User: The target is a bacterial DNA-binding transcriptional regulator of the ArsR family.

Target sequence: MTATVDDVFAALASPVRRDLLRLLLDGERTVNDLAAHFAMARPSVSEHLRVLRETGLVAETRHGRERRYRLEPGPLMGLADWLHPYERFWRRKLADLRTVLDEEDDS

Starting minibinder: SSRELIEALRKEPGIPAGLLEVWIEAARERGEEPSPETFESTMEDIKRILRDLRREHRRRYGQ

Computed backbone of the complex, before any changes:
């Protein structure tokens, strides 16, 4: 709701960001905890979290000297509501793409 | 070509630009050209996440 559908889809395009959201399903986690699940450098994980925060998909909280991240479900709930009627539209578009590709291949 | 189809979809008013990025990134992850198949597999992954998040939201907030 604080982000557009475009912004949310762009944020979810990255498999790293999708994995970060999965890790946050159960509750808050620190940057160190999240970074331990990836083979990339901690600053790279922090950049992904920054994108998620700027999109409104996660929130940051300071607890003492730590930064903790929690999932914000509002924008994703809005996306789920939007996506259901859109599935018919994009399914039609994918069928059209298959038709165009078949015609180009002259099958 | 995939490039021509992507450009046609960029001009379509009902398709969010972020959705096209999902398609391109899905192909890049697999080392493949963008295709309807790679798009569908990535969209299924996203739908799985949204379903899990909706379930967790319901548990936390009671609807």
């Amino acid at each position: 709701m604080t982000a557009t559908v475009d912004d949310v889809f762009a944020a979810l395009a990255s498999p790293v960001r999708r994995d970060l959201l999965r890790l946050l399903l159960d509750g808050e986690r620190t940057v160190n905890d999240l970074a331990a699940h990836f083979a990339m450098a901690r600053p790279s994980v922090s950049e992904h979290l920054r994108v998620l925060r700027e999109t409104g998909l996660v929130a940051e909280t300071r607890h003492g000297r730590e930064r903790r991240y929690r999932l914000e479900p509002g924008p994703l709930m809005g996306l789920a509501d939007w996506l259901h009627p859109y599935e018919r539209f994009w399914r039609r578009k994918l069928a059209d793409l298959r038709t165009v590709l078949d015609e180009e291949d002259d099958s | 070509s995939s490039r021509e189809l992507i450009e046609a979809l960029r001009k379509e008013p009902g398709i969010p630009a972020g959705l096209l990025e999902v398609w391109i990134e899905a192909a890049r992850e697999r080392g493949e050209e963008p295709s309807p198949e790679t798009f569908e597999s990535t969209m299924e992954d996203i739908k799985r996440i949204l379903r899990d998040l909706r379930r967790e939201h319901r548990r936390r907030y009671g609807q």

Expert: Every structure and every shift in binding described here is a computer prediction, not a measurement.

User: The first design is I46F, at a binder isoleucine resting against target L12. What happens?

Expert: It scores below the starting design, which remains the parent. No reliable pose emerges, so the new contacts are unknown. A rigid ring may be too bulky here.

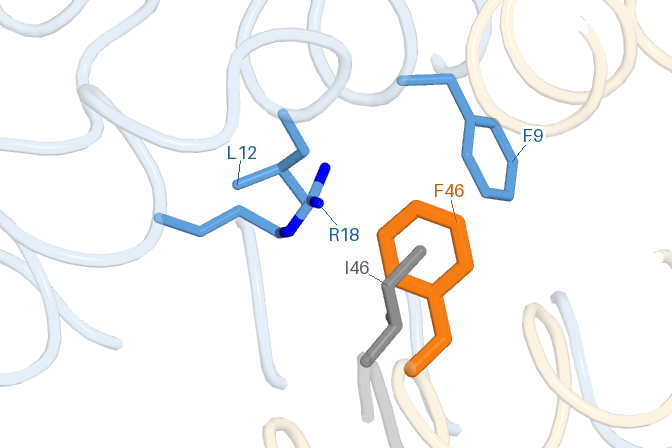
I46F near target F9, L12 and R18, with the old side chain gray, the new one orange and target residues blue. Each close-up shows one of several predicted models, with close polar atoms joined by dashes; the text counts only contacts that most of the models share.

User: What about L53A, where the leucine touches target L25 and L76?

Expert: This scores above the parent and replaces it. Alanine keeps only the L76 contact, while binder R60 gains a hydrogen bond to the backbone of target L71. The smaller side chain probably lets the helix settle closer.

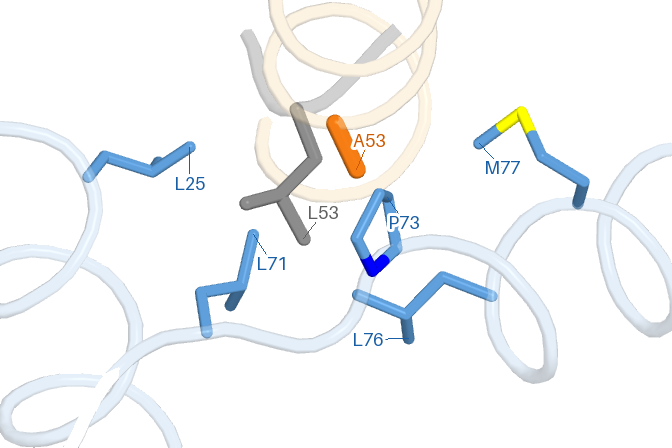
L53A beside target L25, P73 and L76.

User: Next come E29Y and L50M. Binder E29 touches target P15, and binder L50 meets target L76, L79 and A80.

Expert: The design scores level with the parent, so neither change is kept. Tyrosine still meets P15, and methionine holds L79 and A80 but loses L76. Similar packing may explain the tie.

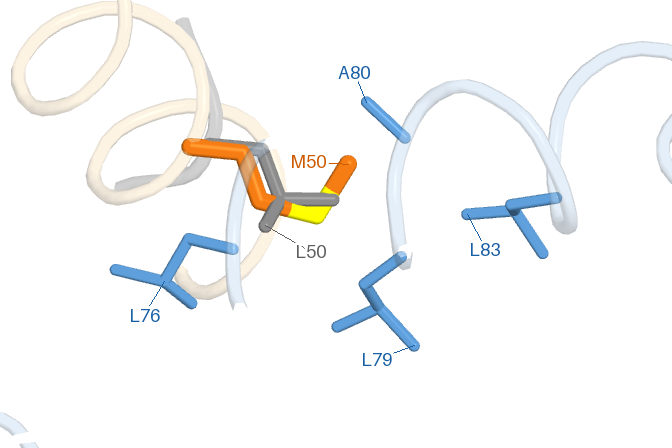
L50M among target L76, L79 and A80.

User: And E4G with L19N? Binder E4 sits near the like-charged target D105, and binder L19 lies against target F9.

Expert: They score about even, and the parent stays. Glycine only grazes target L101, and asparagine still reaches F9. Relief from repulsion could offset a poorer hydrophobic match, or both changes may matter little.

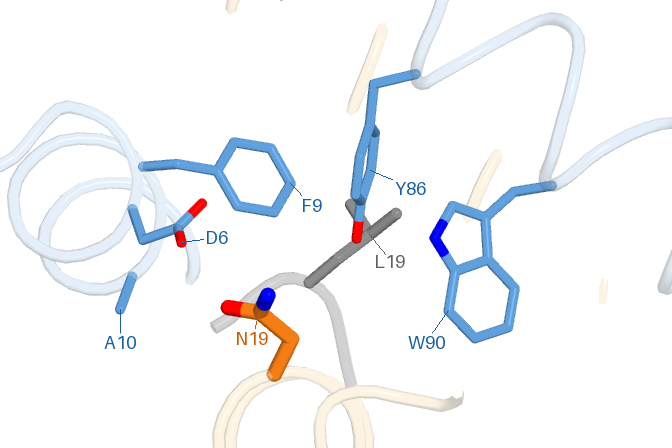
L19N near target F9, Y86 and W90.

User: How do E29Y, E44I and D45I fare? Binder E29 touches target P15, while binder E44 forms a salt bridge with target R91, and binder D45 with target R18 and R22.

Expert: They score far below the parent, with no dependable pose. E29Y was tolerated earlier, so suspicion falls on the isoleucines, which cannot pair with arginine.

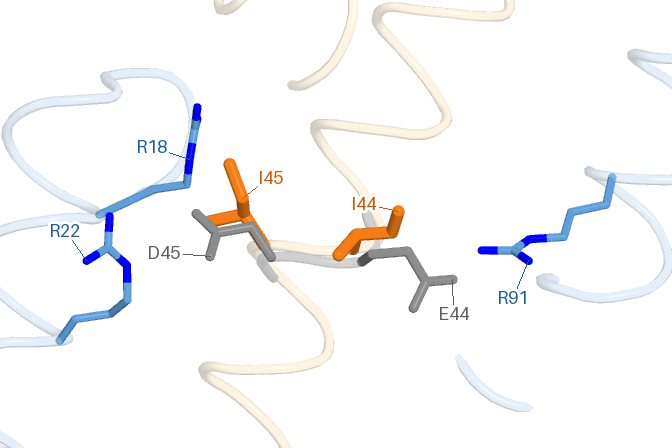
E44I and D45I with target R18, R22 and R91.

User: What does G18K do? The glycine's backbone hydrogen-bonds to target D6.

Expert: It makes no clear difference, and the parent stands. Lysine lies against D6 in place of that bond, perhaps an even trade.

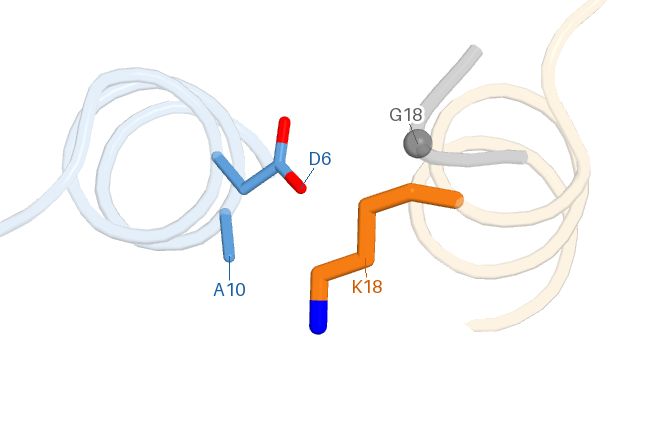
G18K near target D6 and A10, with the old binder overlaid on the new pose.

User: Take D45E and A53Y. Binder D45 pairs with target R18 and R22, and binder A53 touches target L76.

Expert: The result falls far below the parent and has no trustworthy pose. Tyrosine probably crowds a spot where alanine outdid leucine. Glutamate keeps the charge, but its extra length could also contribute.

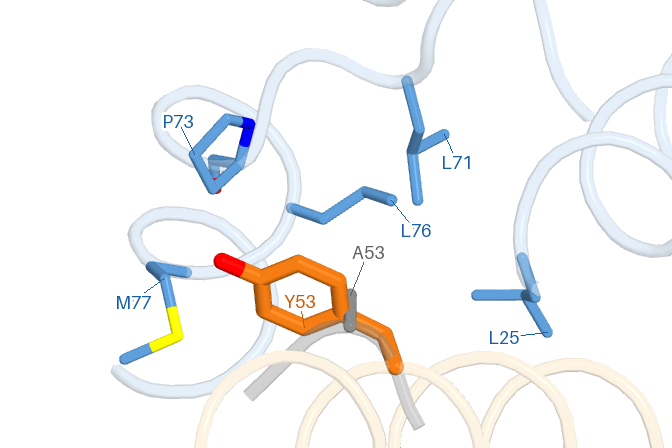
A53Y near target L25, P73 and L76.

User: Now A17P, P36E and E40D. Binder A17 grazes target D6, binder P36 contacts target R98, and binder E40 pairs with target R91.

Expert: Together they score above the parent and are all carried forward. Binder P17 still grazes D6, E36 brushes target L94, and D40 keeps the salt bridge. Binder L5, I15 and P16 gain contacts with target R98, F89 and Y86, respectively. Proline may steady the start of the second helix, but no single change can be credited.

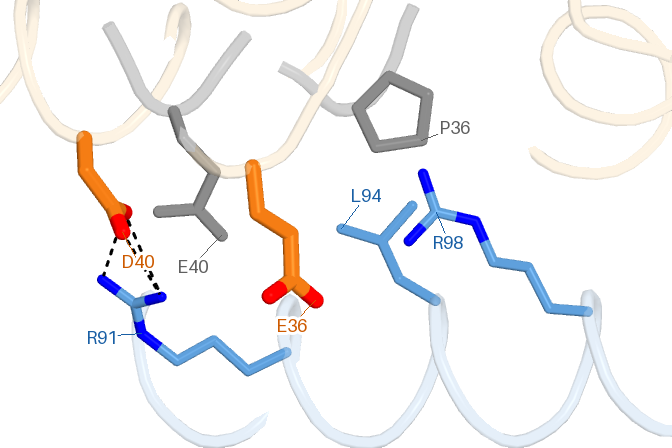
P36E and E40D near target R91, L94 and R98.

User: What about L5P? That leucine lies against target L94, L97, R98 and L101.

Expert: It scores on a par with the parent and is not adopted. Proline makes no lasting contact and the pose shifts, bringing binder L19, V22 and W23 against target W82, A10 and F9, respectively. These contacts may compensate.

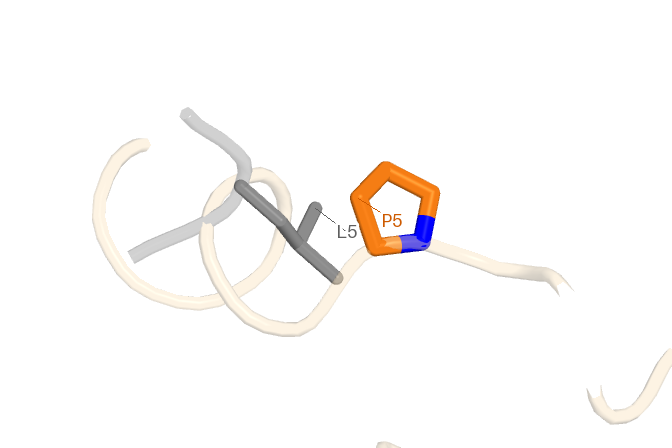
L5P, with the old binder overlaid on the new pose and no target residue close enough to draw.

User: Consider E29K, E36N and D40E. Binder E29 touches target P15 and pairs with target R18, binder E36 brushes target L94, and binder D40 pairs with target R91.

Expert: This design lands far below the parent. Asparagine meets L94 and glutamate keeps the R91 bridge, but lysine retains only P15. Putting a positive charge near R18 is a plausible cause, since neutral tyrosine was tolerated, though the changes are not separated.

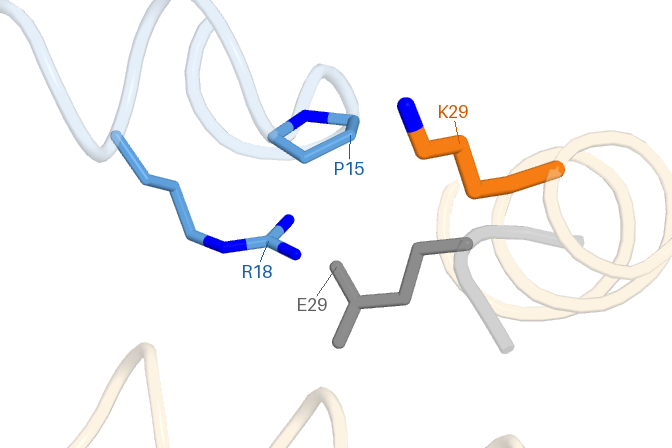
E29K beside target P15 and R18.

User: And A8I with E36T? Binder A8 touches target L97, and binder E36 only skims target L94.

Expert: The pair scores below the parent. Both new residues keep those contacts, while binder L5 loses target R98 and binder I46 loses target F9. The bulkier isoleucine may nudge the binder out of place, but that is uncertain.

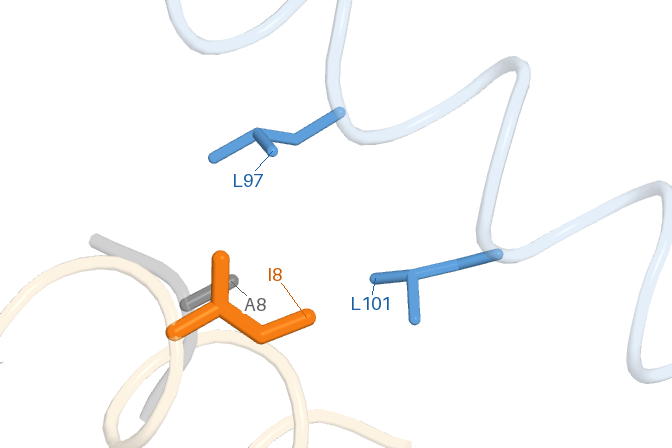
A8I near target L97 and L101.

User: How does I49M do, where the isoleucine rests on target R18 and R22?

Expert: It comes in below the parent. Methionine reaches target L12, R18 and L21, but binder H57 loses target M77 and binder R60 loses its salt bridge to target E72. The longer side chain may unseat the end of the helix.

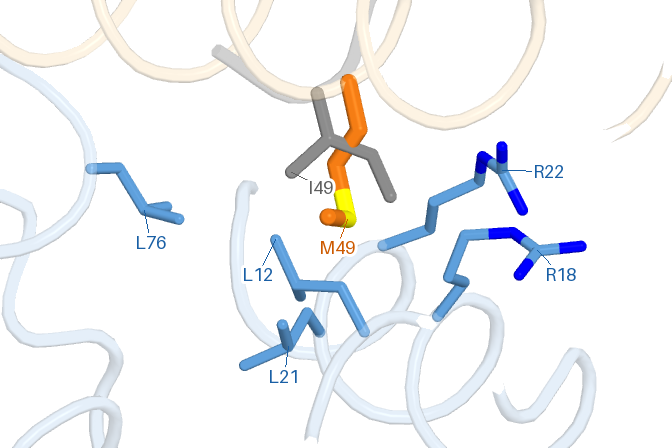
I49M among target L12, R18, L21 and R22.

User: Next are E4F, P13I and G18K. Binder E4 contacts target L101, binder P13 skims target F89, and binder G18 hydrogen-bonds to target D6.

Expert: They score below the parent. Phenylalanine finds no stable partner, isoleucine still skims F89, and lysine pairs with target D7. Binder L5 loses target L94, L97 and R98, but L5P lost those without penalty, so the contacts leave the drop unexplained.

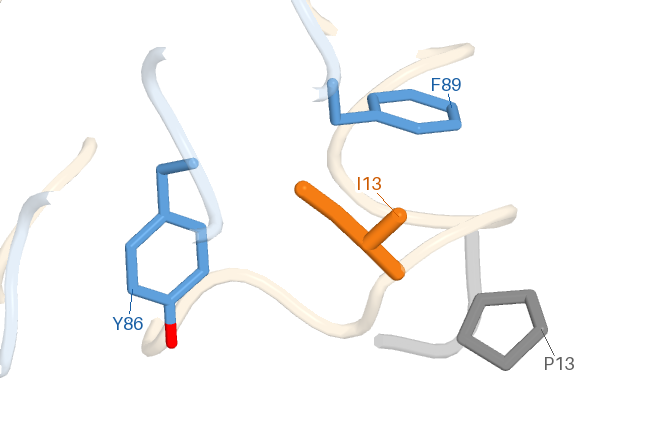
P13I near target Y86 and F89, with the old binder overlaid on the new pose.

User: What about E36T and L50F? Binder E36 brushes target L94, and binder L50 sits on target L76, L79 and A80.

Expert: This one scores above the parent and takes its place. Threonine lightly touches target R91 and R98, while phenylalanine keeps all the leucine's partners. The ring may fill this hydrophobic patch better than leucine or methionine, although a contribution from E36T cannot be excluded.

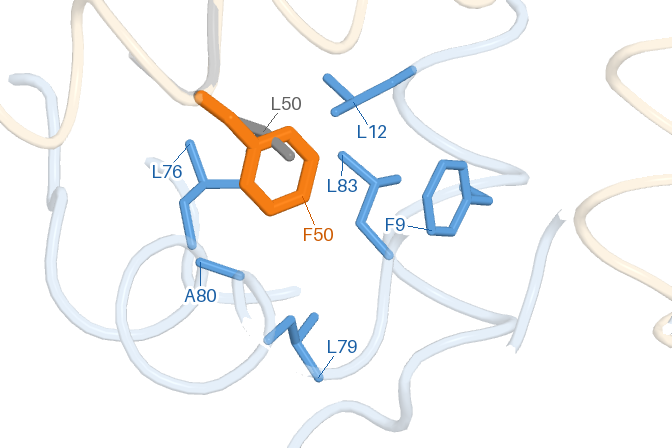
L50F among target L76, L79, A80 and L83.

User: And K47H? The lysine lies along target L83 and forms a salt bridge with target E87.

Expert: It scores far below the parent. Histidine touches target A80 and hydrogen-bonds to E87, losing both the L83 contact and the salt bridge. Shorter and mostly uncharged, it probably cannot do either of lysine's jobs.

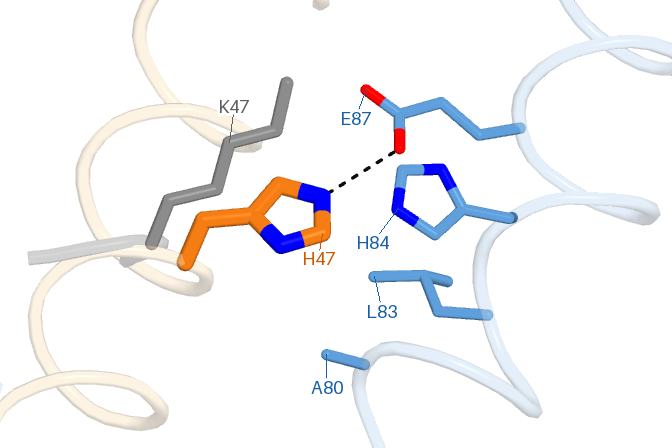
K47H near target A80, L83 and E87.

User: How about D45M with I49M? Both binder residues touch target R18, and D45 forms salt bridges with it and target R22.

Expert: The design drops far below the parent. Both methionines touch R18, and binder M49 adds target L12, but the bridges are gone. I49M alone cost less on an earlier parent, suggesting that losing the acid adds to the damage.

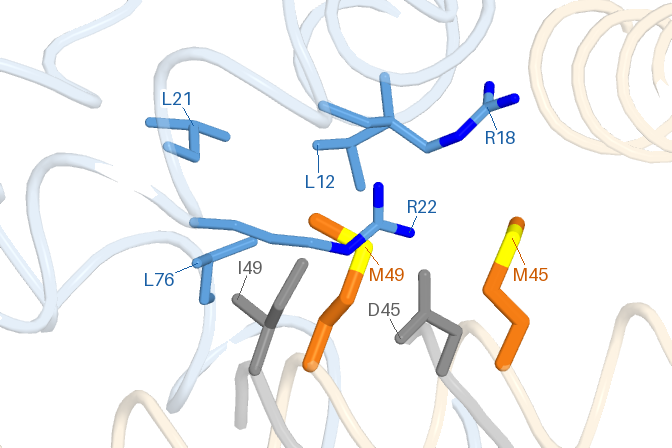
D45M and I49M near target L12, R18 and R22.

User: Which design is best overall, and what does this target want?

Expert: The best carries A17P, P36T, E40D, L50F and L53A. It scores far above the start, with a confidently predicted interface.

Final sequence: SSRELIEALRKEPGIPPGLLEVWIEAARERGEEPSTETFDSTMEDIKRIFRDARREHRRRYGQ

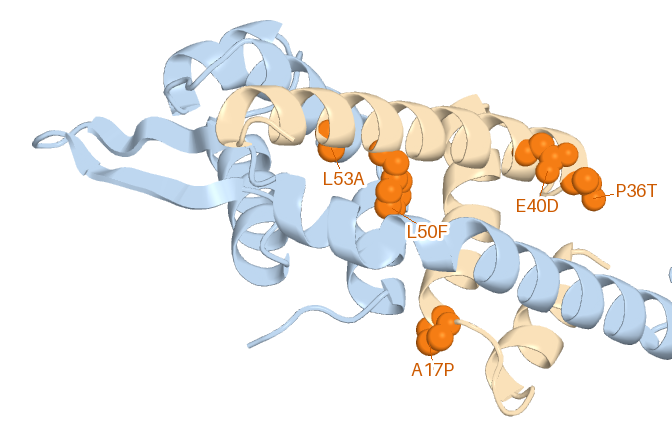
The final complex, with the target pale blue, the binder pale orange and side chains that differ from the start as orange spheres.

The predictions favor hydrophobic side chains of well-matched size along the binder's third helix: isoleucine at 46 against target F9 and L12, isoleucine at 49 against target R18, phenylalanine at 50 over target L76, L79 and A80, and a small alanine at 53 against target P73 and L76. Binder L9, I15, L19, W23 and F39 also gather around target W90, though these positions are mostly untested.

Around that core, the predictions favor complementary charges. The clearest case is binder K47, spanning target L83 to reach E87. Binder D45 pairs with target R18 and R22, and acids at binder 29 and 40 meet target R18 and R91, though these were only changed in combination.

They disfavor phenylalanine at binder 46, methionine at 49 and histidine at 47. With less certainty, they also argue against bulk at 53, a positive charge at 29 and losing the aspartate at 45.